The starting design was an 83-residue helical minibinder directed against a bacterial EndoU nuclease domain-containing protein, and the modelling could not settle on how it sat against that target. Every structure and every verdict on binding below came from computation, with nothing measured at the bench.

Target sequence: MAAAVKFLKRANKRNRPGRMTPHFRDHVFGGHVKPGMPKASGYHYRPGGKDFPGRRLKPGSKVTDPTTGAYRAKPEFFDKTMNPPHGAWKPKNGPNGGESSFYPDHWTPAQVDAAVPGAFNNASPVPGMPNKWRGTYNNVVIEGFYNNTGGFTHGWPVVP

Starting binder: SEARREFLRRLNELIAELEREFGPRLARKIRKNLESAFKLAKSKDPDDQIEFEGYLSEMWSLVAGHPEAQRRLRDFRRWLRSL

Predicted complex (target, then binder):
Amino acid sequence: MAAAVKFLKRANKRNRPGRMTPHFRDHVFGGHVKPGMPKASGYHYRPGGKDFPGRRLKPGSKVTDPTTGAYRAKPEFFDKTMNPPHGAWKPKNGPNGGESSFYPDHWTPAQVDAAVPGAFNNASPVPGMPNKWRGTYNNVVIEGFYNNTGGFTHGWPVVP
Amino acid sequence: SEARREFLRRLNELIAELEREFGPRLARKIRKNLESAFKLAKSKDPDDQIEFEGYLSEMWSLVAGHPEAQRRLRDFRRWLRSL
Repeated sequence: MAAAVKFLKRANKRNRPGRMTPHFRDHVFGGHVKPGMPKASGYHYRPGGKDFPGRRLKPGSKVTDPTTGAYRAKPEFFDKTMNPPHGAWKPKNGPNGGESSFYPDHWTPAQVDAAVPGAFNNASPVPGMPNKWRGTYNNVVIEGFYNNTGGFTHGWPVVP
Repeated sequence: SEARREFLRRLNELIAELEREFGPRLARKIRKNLESAFKLAKSKDPDDQIEFEGYLSEMWSLVAGHPEAQRRLRDFRRWLRSL
């Protein structure tokens, strides 16, 4: 069983202030697939270079920052309810052609779980982008969006 | 709908100006992103809300160094979020 799946089962048992919510943790570790719809989102971590179940990277899409080991790639998501009984692979929704940024594969699940909260603790607003913050964790630049009370909602690694 | 008509009015005005200042390629990218953001503007789905902000954030990088373009996009973003 993938390390990400084991970590999620344990970590998602409780929601703690100042930590990622279970929903956002799922978004980072495995992403979300809306069954039967052309929608998939998230997926920012592949521990040891192994994909979460039902995920893969589009061949040739991976571009790595050699300084940090963080990388950009285009994930695909398997939806078993599409093209029955076969299922289908579908791309991530969103800007940049469905690209995700990924934390370095050698980071532990605990480090990835701590990354957005840790970066937020030293973050500043991005000039000209009032809902966006930028901080750092373990030498990786992390950006995200504020929630309605000035805390964080979500975040992702920035890969040049 | 009334929101869609207002969206198109605001969009066409903004894009005409951006096309004059930055050319059709940049204007087309911003139009596509705003159209995508509009489809998500009223969604309560947390993943759609992330995607919505992602489309808006990409536009900021496209107009970096252009304060008037940034101001116009900020006003449009404020309107989209009011939906």

Each round made one or two swaps in the baseline, the best design up to that point. Round 1 changed Ile50 to His and Trp60 to Lys, both in the binder's third helix, and this form was predicted to grip the target less tightly. Both swaps made hydrophobic positions more polar, but neither design had a dependable placement, so no contact could explain the decline. The starting design remained the baseline.

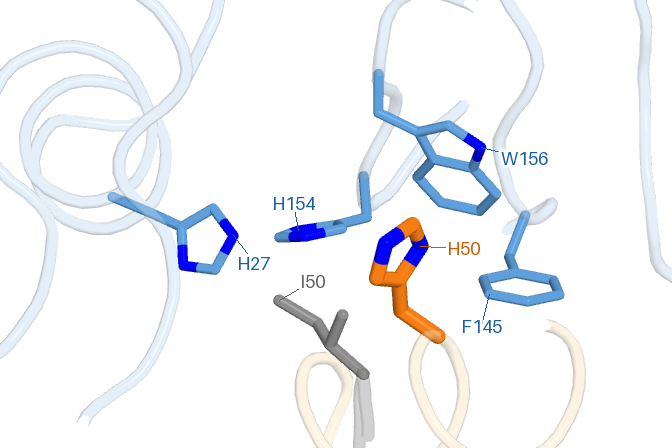
Ile50 to His near the target's His27, Phe145, His154 and Trp156, with the old side chain gray, the new one orange and target residues blue. In every panel, a dashed line is a polar contact in that particular model; the description keeps to bonds found in a majority of the models.

Round 2 made only Trp60 to Tyr, which was classed as affinity-enhancing in the prediction. The binder now took up a defined position, with Tyr60 resting against Pro130 in a target loop. Tyrosine keeps a flat aromatic face but is smaller than tryptophan, and may have fitted this loop more easily. The swap was carried forward.

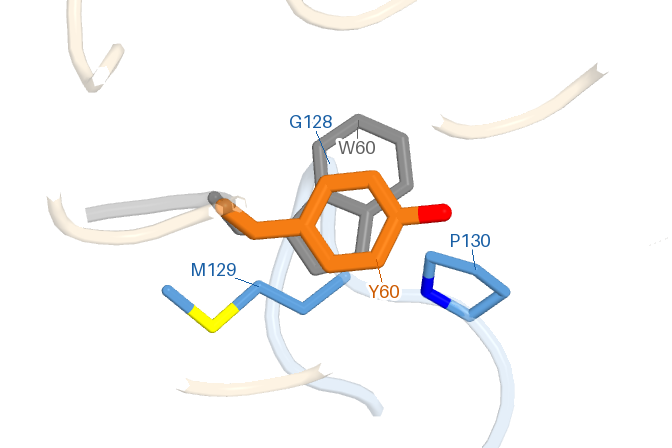
Trp60 to Tyr beside the target's Gly128, Met129 and Pro130.

In round 3, Asp45 to Gly and Tyr55 to Met together produced a predicted loss in binding. Asp45, in the loop before the third helix, had formed a salt bridge with the target's Lys34, while Tyr55 had lain against the target's Gly94 and Pro95. Neither replacement kept a steady contact. The binder's Asp47 and Asp48 also lost interactions, and new contacts with the target's Gly128 and Asn131 evidently did not compensate. Either swap could have been responsible, and both were dropped.

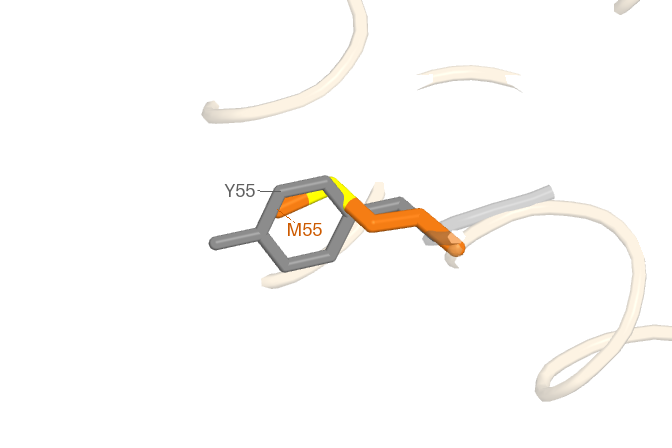
Tyr55 to Met, with the old binder laid onto the new pose and no target residue close enough to draw.

Following Ile50 to Asp and Tyr60 to Ile in round 4, the binder was expected to bind far less tightly. Ile50 had nestled against the target's His27 and His154, and Tyr60 against its Pro130, but the variant had no reliable placement. Burying a charge at position 50 and removing the ring at position 60 were both plausible costs. The pair was discarded.

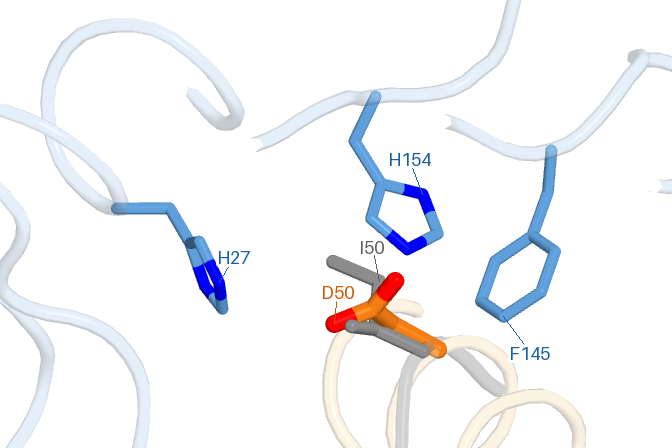
Ile50 to Asp, laid onto the earlier pose, near the target's His27, Phe145 and His154.

Introducing Ile50 to Val in round 5 left the predicted affinity about the same. Valine kept the contact with the target's His154 and exchanged His27 for Phe24 and Phe145, while the binder's Pro46 also reached Phe24. This aromatic patch seemed to accept either branched hydrocarbon. With nothing gained, Ile50 stayed.

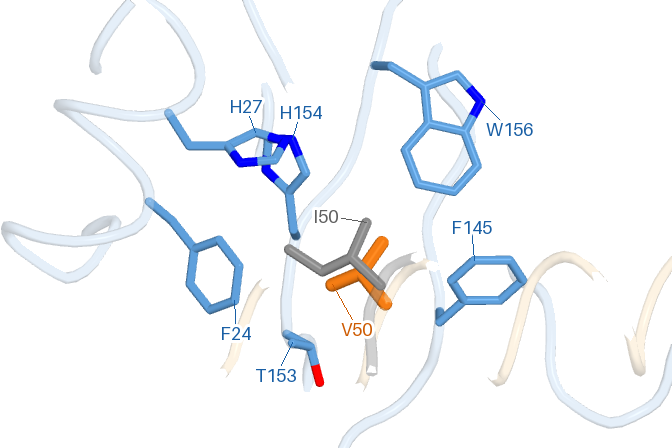
Ile50 to Val among the target's Phe24, His27, Phe145, Thr153, His154 and Trp156.

With Glu53 to Asp in place, the round 6 binder outperformed the baseline in the model. Glu53, in the third helix, had leaned on the target's Phe145. Aspartate kept that contact and added packing and a hydrogen bond with the target's His154, suggesting that the shorter side chain put the carboxylate at a better distance. The binder's Glu58 and Arg74 gained hydrogen bonds to the target's Asn96 and Gly128 backbone, respectively, although Tyr60 left Pro130. This became the baseline.

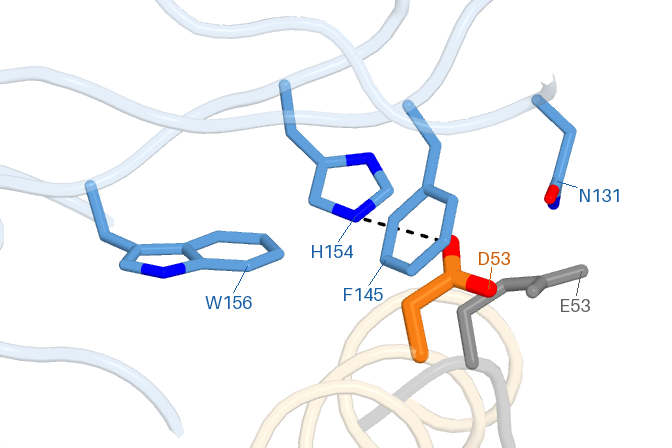
Glu53 to Asp near the target's Asn131, Phe145, His154 and Trp156.

Round 7 changed Asp47 to Leu and Asp53 to Leu, giving a form predicted to hold the target far more weakly. Asp47, near the start of the third helix, had hydrogen-bonded to the target's His23, His27, His32 and Ser41, and Asp53 to its His154. Leucine resembles aspartate in shape but cannot make these bonds, which probably explained why the binder no longer found a definite position. Both aspartates were retained.

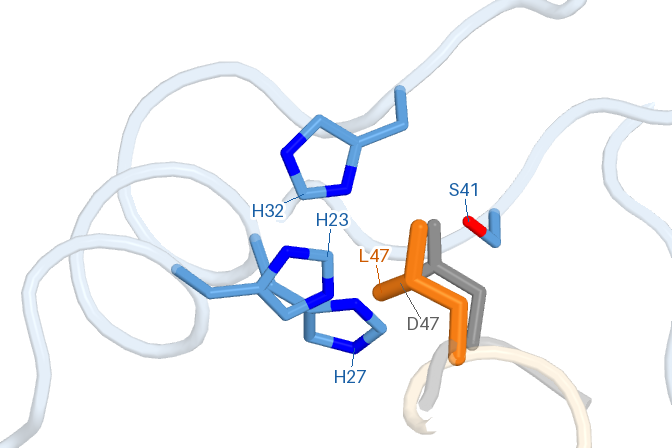
Asp47 to Leu, laid onto the earlier pose, facing the target's His23, His27, His32 and Ser41.

Round 8 tested Asp48 to Tyr, which the calculation classed as strongly affinity-reducing. Asp48 had formed a salt bridge with Lys39 in a target loop, and with tyrosine there the whole placement became uncertain. The lost negative charge was a likely cause, perhaps aggravated by the ring's bulk. The swap was rejected.

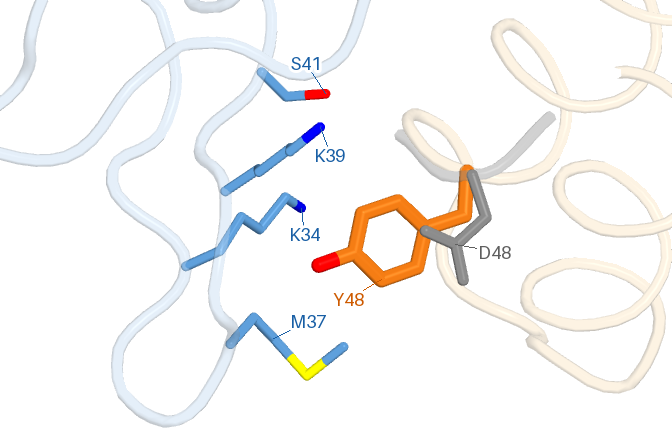
Asp48 to Tyr near the target's Lys34, Met37, Lys39 and Ser41.

Brought into the baseline in round 9, Asp53 to Ser and Tyr60 to Val produced a large predicted loss in binding. Asp53 had engaged the target's Phe145 and His154, and Tyr60 by now lay against its Met129. The smaller replacements may have fallen short of those partners, but the variant could not be placed with confidence and the two effects could not be separated. Neither swap was kept.

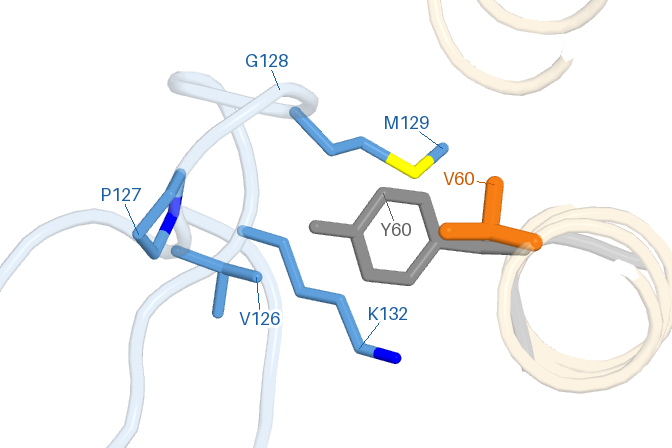
Tyr60 to Val, laid onto the earlier pose, beside the target's Val126, Pro127, Gly128, Met129 and Lys132.

After Asp47 to Ala in round 10, the binder was expected to bind much less tightly. Alanine removed the carboxylate that had tied together the target's His23, His27, His32 and Ser41, and no dependable arrangement remained. Because alanine adds no bulk and suits a helix, this single swap pointed to the polar network itself as what mattered. The baseline stood.

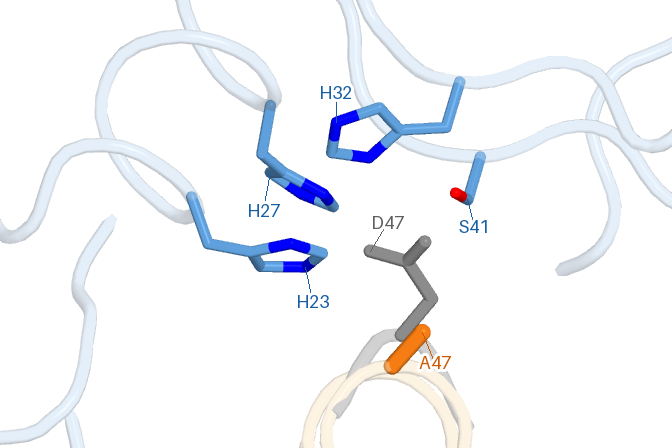
Asp47 to Ala, laid onto the earlier pose, facing the target's His23, His27, His32 and Ser41.

Introducing Arg77 to Tyr and Arg78 to Glu into the fourth helix in round 11 raised the predicted affinity. Arg77 had only grazed the target's Asn131, and neither Arg78 nor the two new residues held a steady contact. The binder's Glu58 shifted its hydrogen bond to the backbone of the target's Asn96, while Arg74 lost its bond to Gly128. These contacts did not explain the gain, though shedding positive charge may have suited a site bearing several lysines. Both swaps were carried forward.

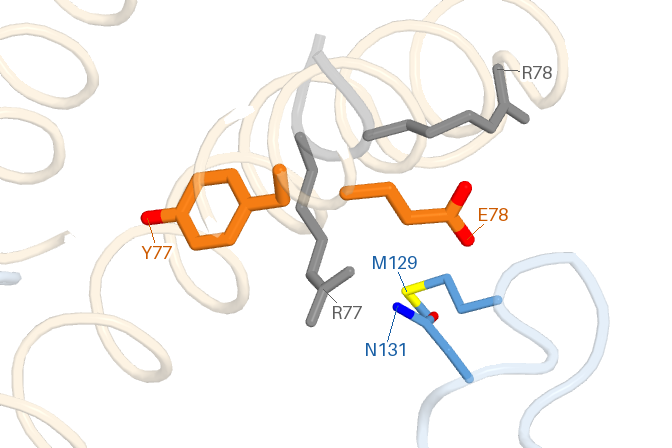
Arg77 to Tyr and Arg78 to Glu near the target's Met129 and Asn131.

With Leu40 to Ile in the second helix and Leu56 to Phe in the third, the round 12 binder was predicted to surpass the baseline. Position 40 lost a glancing contact with the target's Lys39, and Phe56 merely brushed the target's Phe145, against which Leu56 had packed. Elsewhere, the binder's Ile50, Asp53 and Tyr60 gained contacts with the target's Phe24, Trp156 and Val126, respectively, while Ser57 and Tyr60 left Phe145. The benefit may therefore have come indirectly, from a reseating of the helix. The pair joined the baseline.

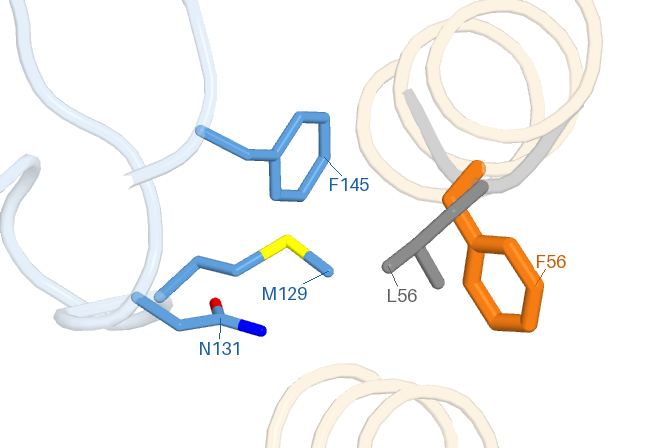
Leu56 to Phe near the target's Met129, Asn131 and Phe145.

Round 13 combined Ile50 to His with Phe56 to Val, a form predicted to grip far less tightly. His50 kept the contacts with the target's Phe24, His27 and His154 and even hydrogen-bonded to His154, while Val56 settled against its Phe145. However, the binder's Glu58 lost hold of Asn96, and Tyr60 of Val126. Local gains did not guarantee a better interface, and the contacts only partly accounted for so large a fall. Both swaps were dropped.

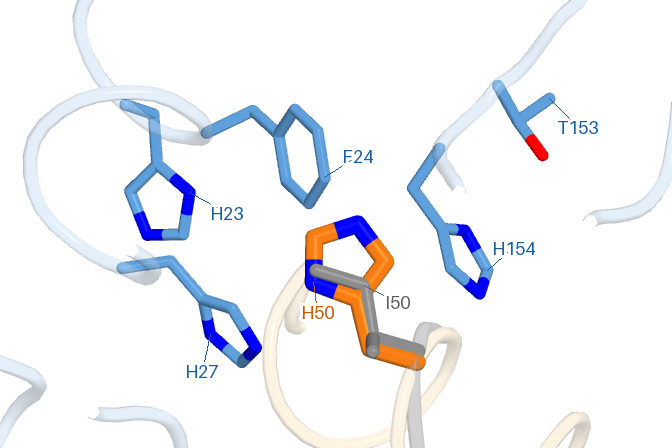
Ile50 to His among the target's His23, Phe24, His27, Thr153 and His154.

Asp53 to Gln, in round 14, was computed to be affinity-reducing. Glutamine still touched the target's Phe145 and lay against His154, but lost the hydrogen bond to that histidine and the contact with Trp156. Since glutamate had also fared worse than aspartate, the extra length was a likely fault, possibly compounded by the missing charge. Asp53 stayed.

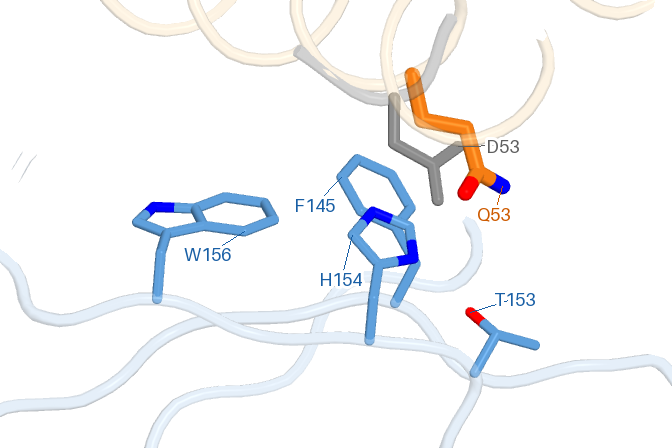
Asp53 to Gln near the target's Phe145, Thr153, His154 and Trp156.

In round 15, Asp48 to Thr and Tyr77 to His brought a large predicted loss in binding. Threonine gave up the salt bridge to the target's Lys39. Tyr77 had come to rest on the target's Phe145 in the current baseline, whereas His77 only skimmed Asn131. The binder shifted, separating its Asp47 from His32 and its Glu51 from Lys39. This agreed with round 8 on the value of Asp48, though His77 may have contributed. The pair was discarded.

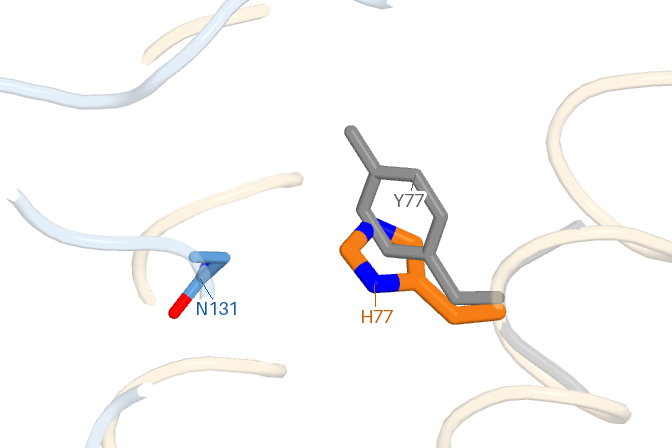
Tyr77 to His near the target's Asn131, with the old binder laid onto the new pose.

Following Tyr55 to His and Glu78 to Ala in round 16, the binder was expected to bind about as tightly as the baseline. His55 lay against the target's Gly94 and Pro95 as tyrosine had, which suggested that either flat ring could serve. Ala78 lost a hydrogen bond that Glu78 had by then formed with the target's Asn131, while the binder's Tyr60 gained one to that residue and let go of Val126 and Pro127. The baseline was unchanged.

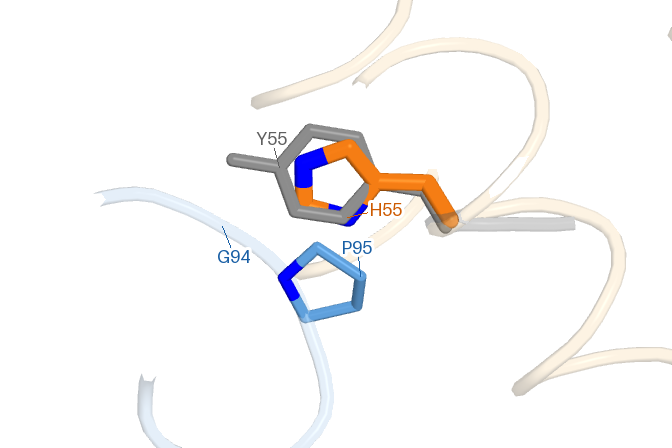
Tyr55 to His beside the target's Gly94 and Pro95.

The best design overall was thus that of round 12, carrying Leu40 to Ile, Glu53 to Asp, Leu56 to Phe, Trp60 to Tyr, Arg77 to Tyr and Arg78 to Glu. It was predicted to bind far better than the starting design, through a confidently modelled interface.

Final binder: SEARREFLRRLNELIAELEREFGPRLARKIRKNLESAFKIAKSKDPDDQIEFDGYFSEMYSLVAGHPEAQRRLRDFYEWLRSL

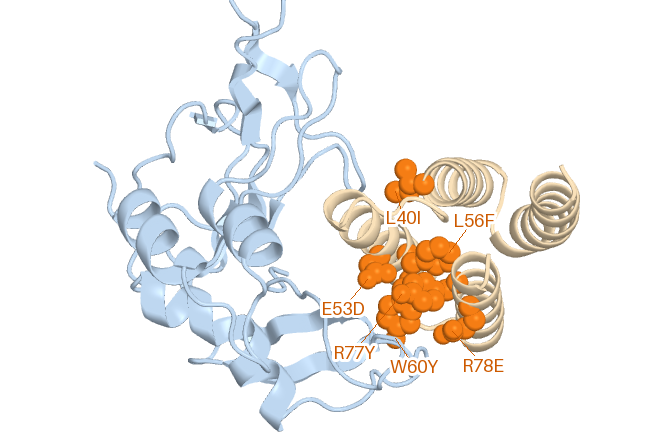
The whole final complex, with the target pale blue, the binder pale orange and the side chains that differ from the start as orange spheres.

The predictions favored a binder that presented its third helix to this target with an acidic leading end. Asp47 bonded to the target's histidine cluster and Asp48 paired with its Lys39, supported by salt bridges from the binder's Asp45 to Lys34 and Glu51 to Lys39. Position 50 suited isoleucine or valine against the target's aromatic patch, and position 53 a short carboxylate that could bond to His154. Further along, the models favored a flat ring at 55 over the target's Gly94 and Pro95, and tyrosine at 60 against its Val126 and Met129. The binder's Ser57 and Glu58 added hydrogen bonds to the target's Lys132 and Asn96, and the fourth helix reached its Pro130, Asn131 and Phe145.

The clearest things to avoid, by these predictions, were losing the carboxylate at 47 or 48 and lengthening the side chain at 53. Polar residues at 50 and non-aromatic residues at 60 also accompanied predicted losses, though each was tried only alongside another swap.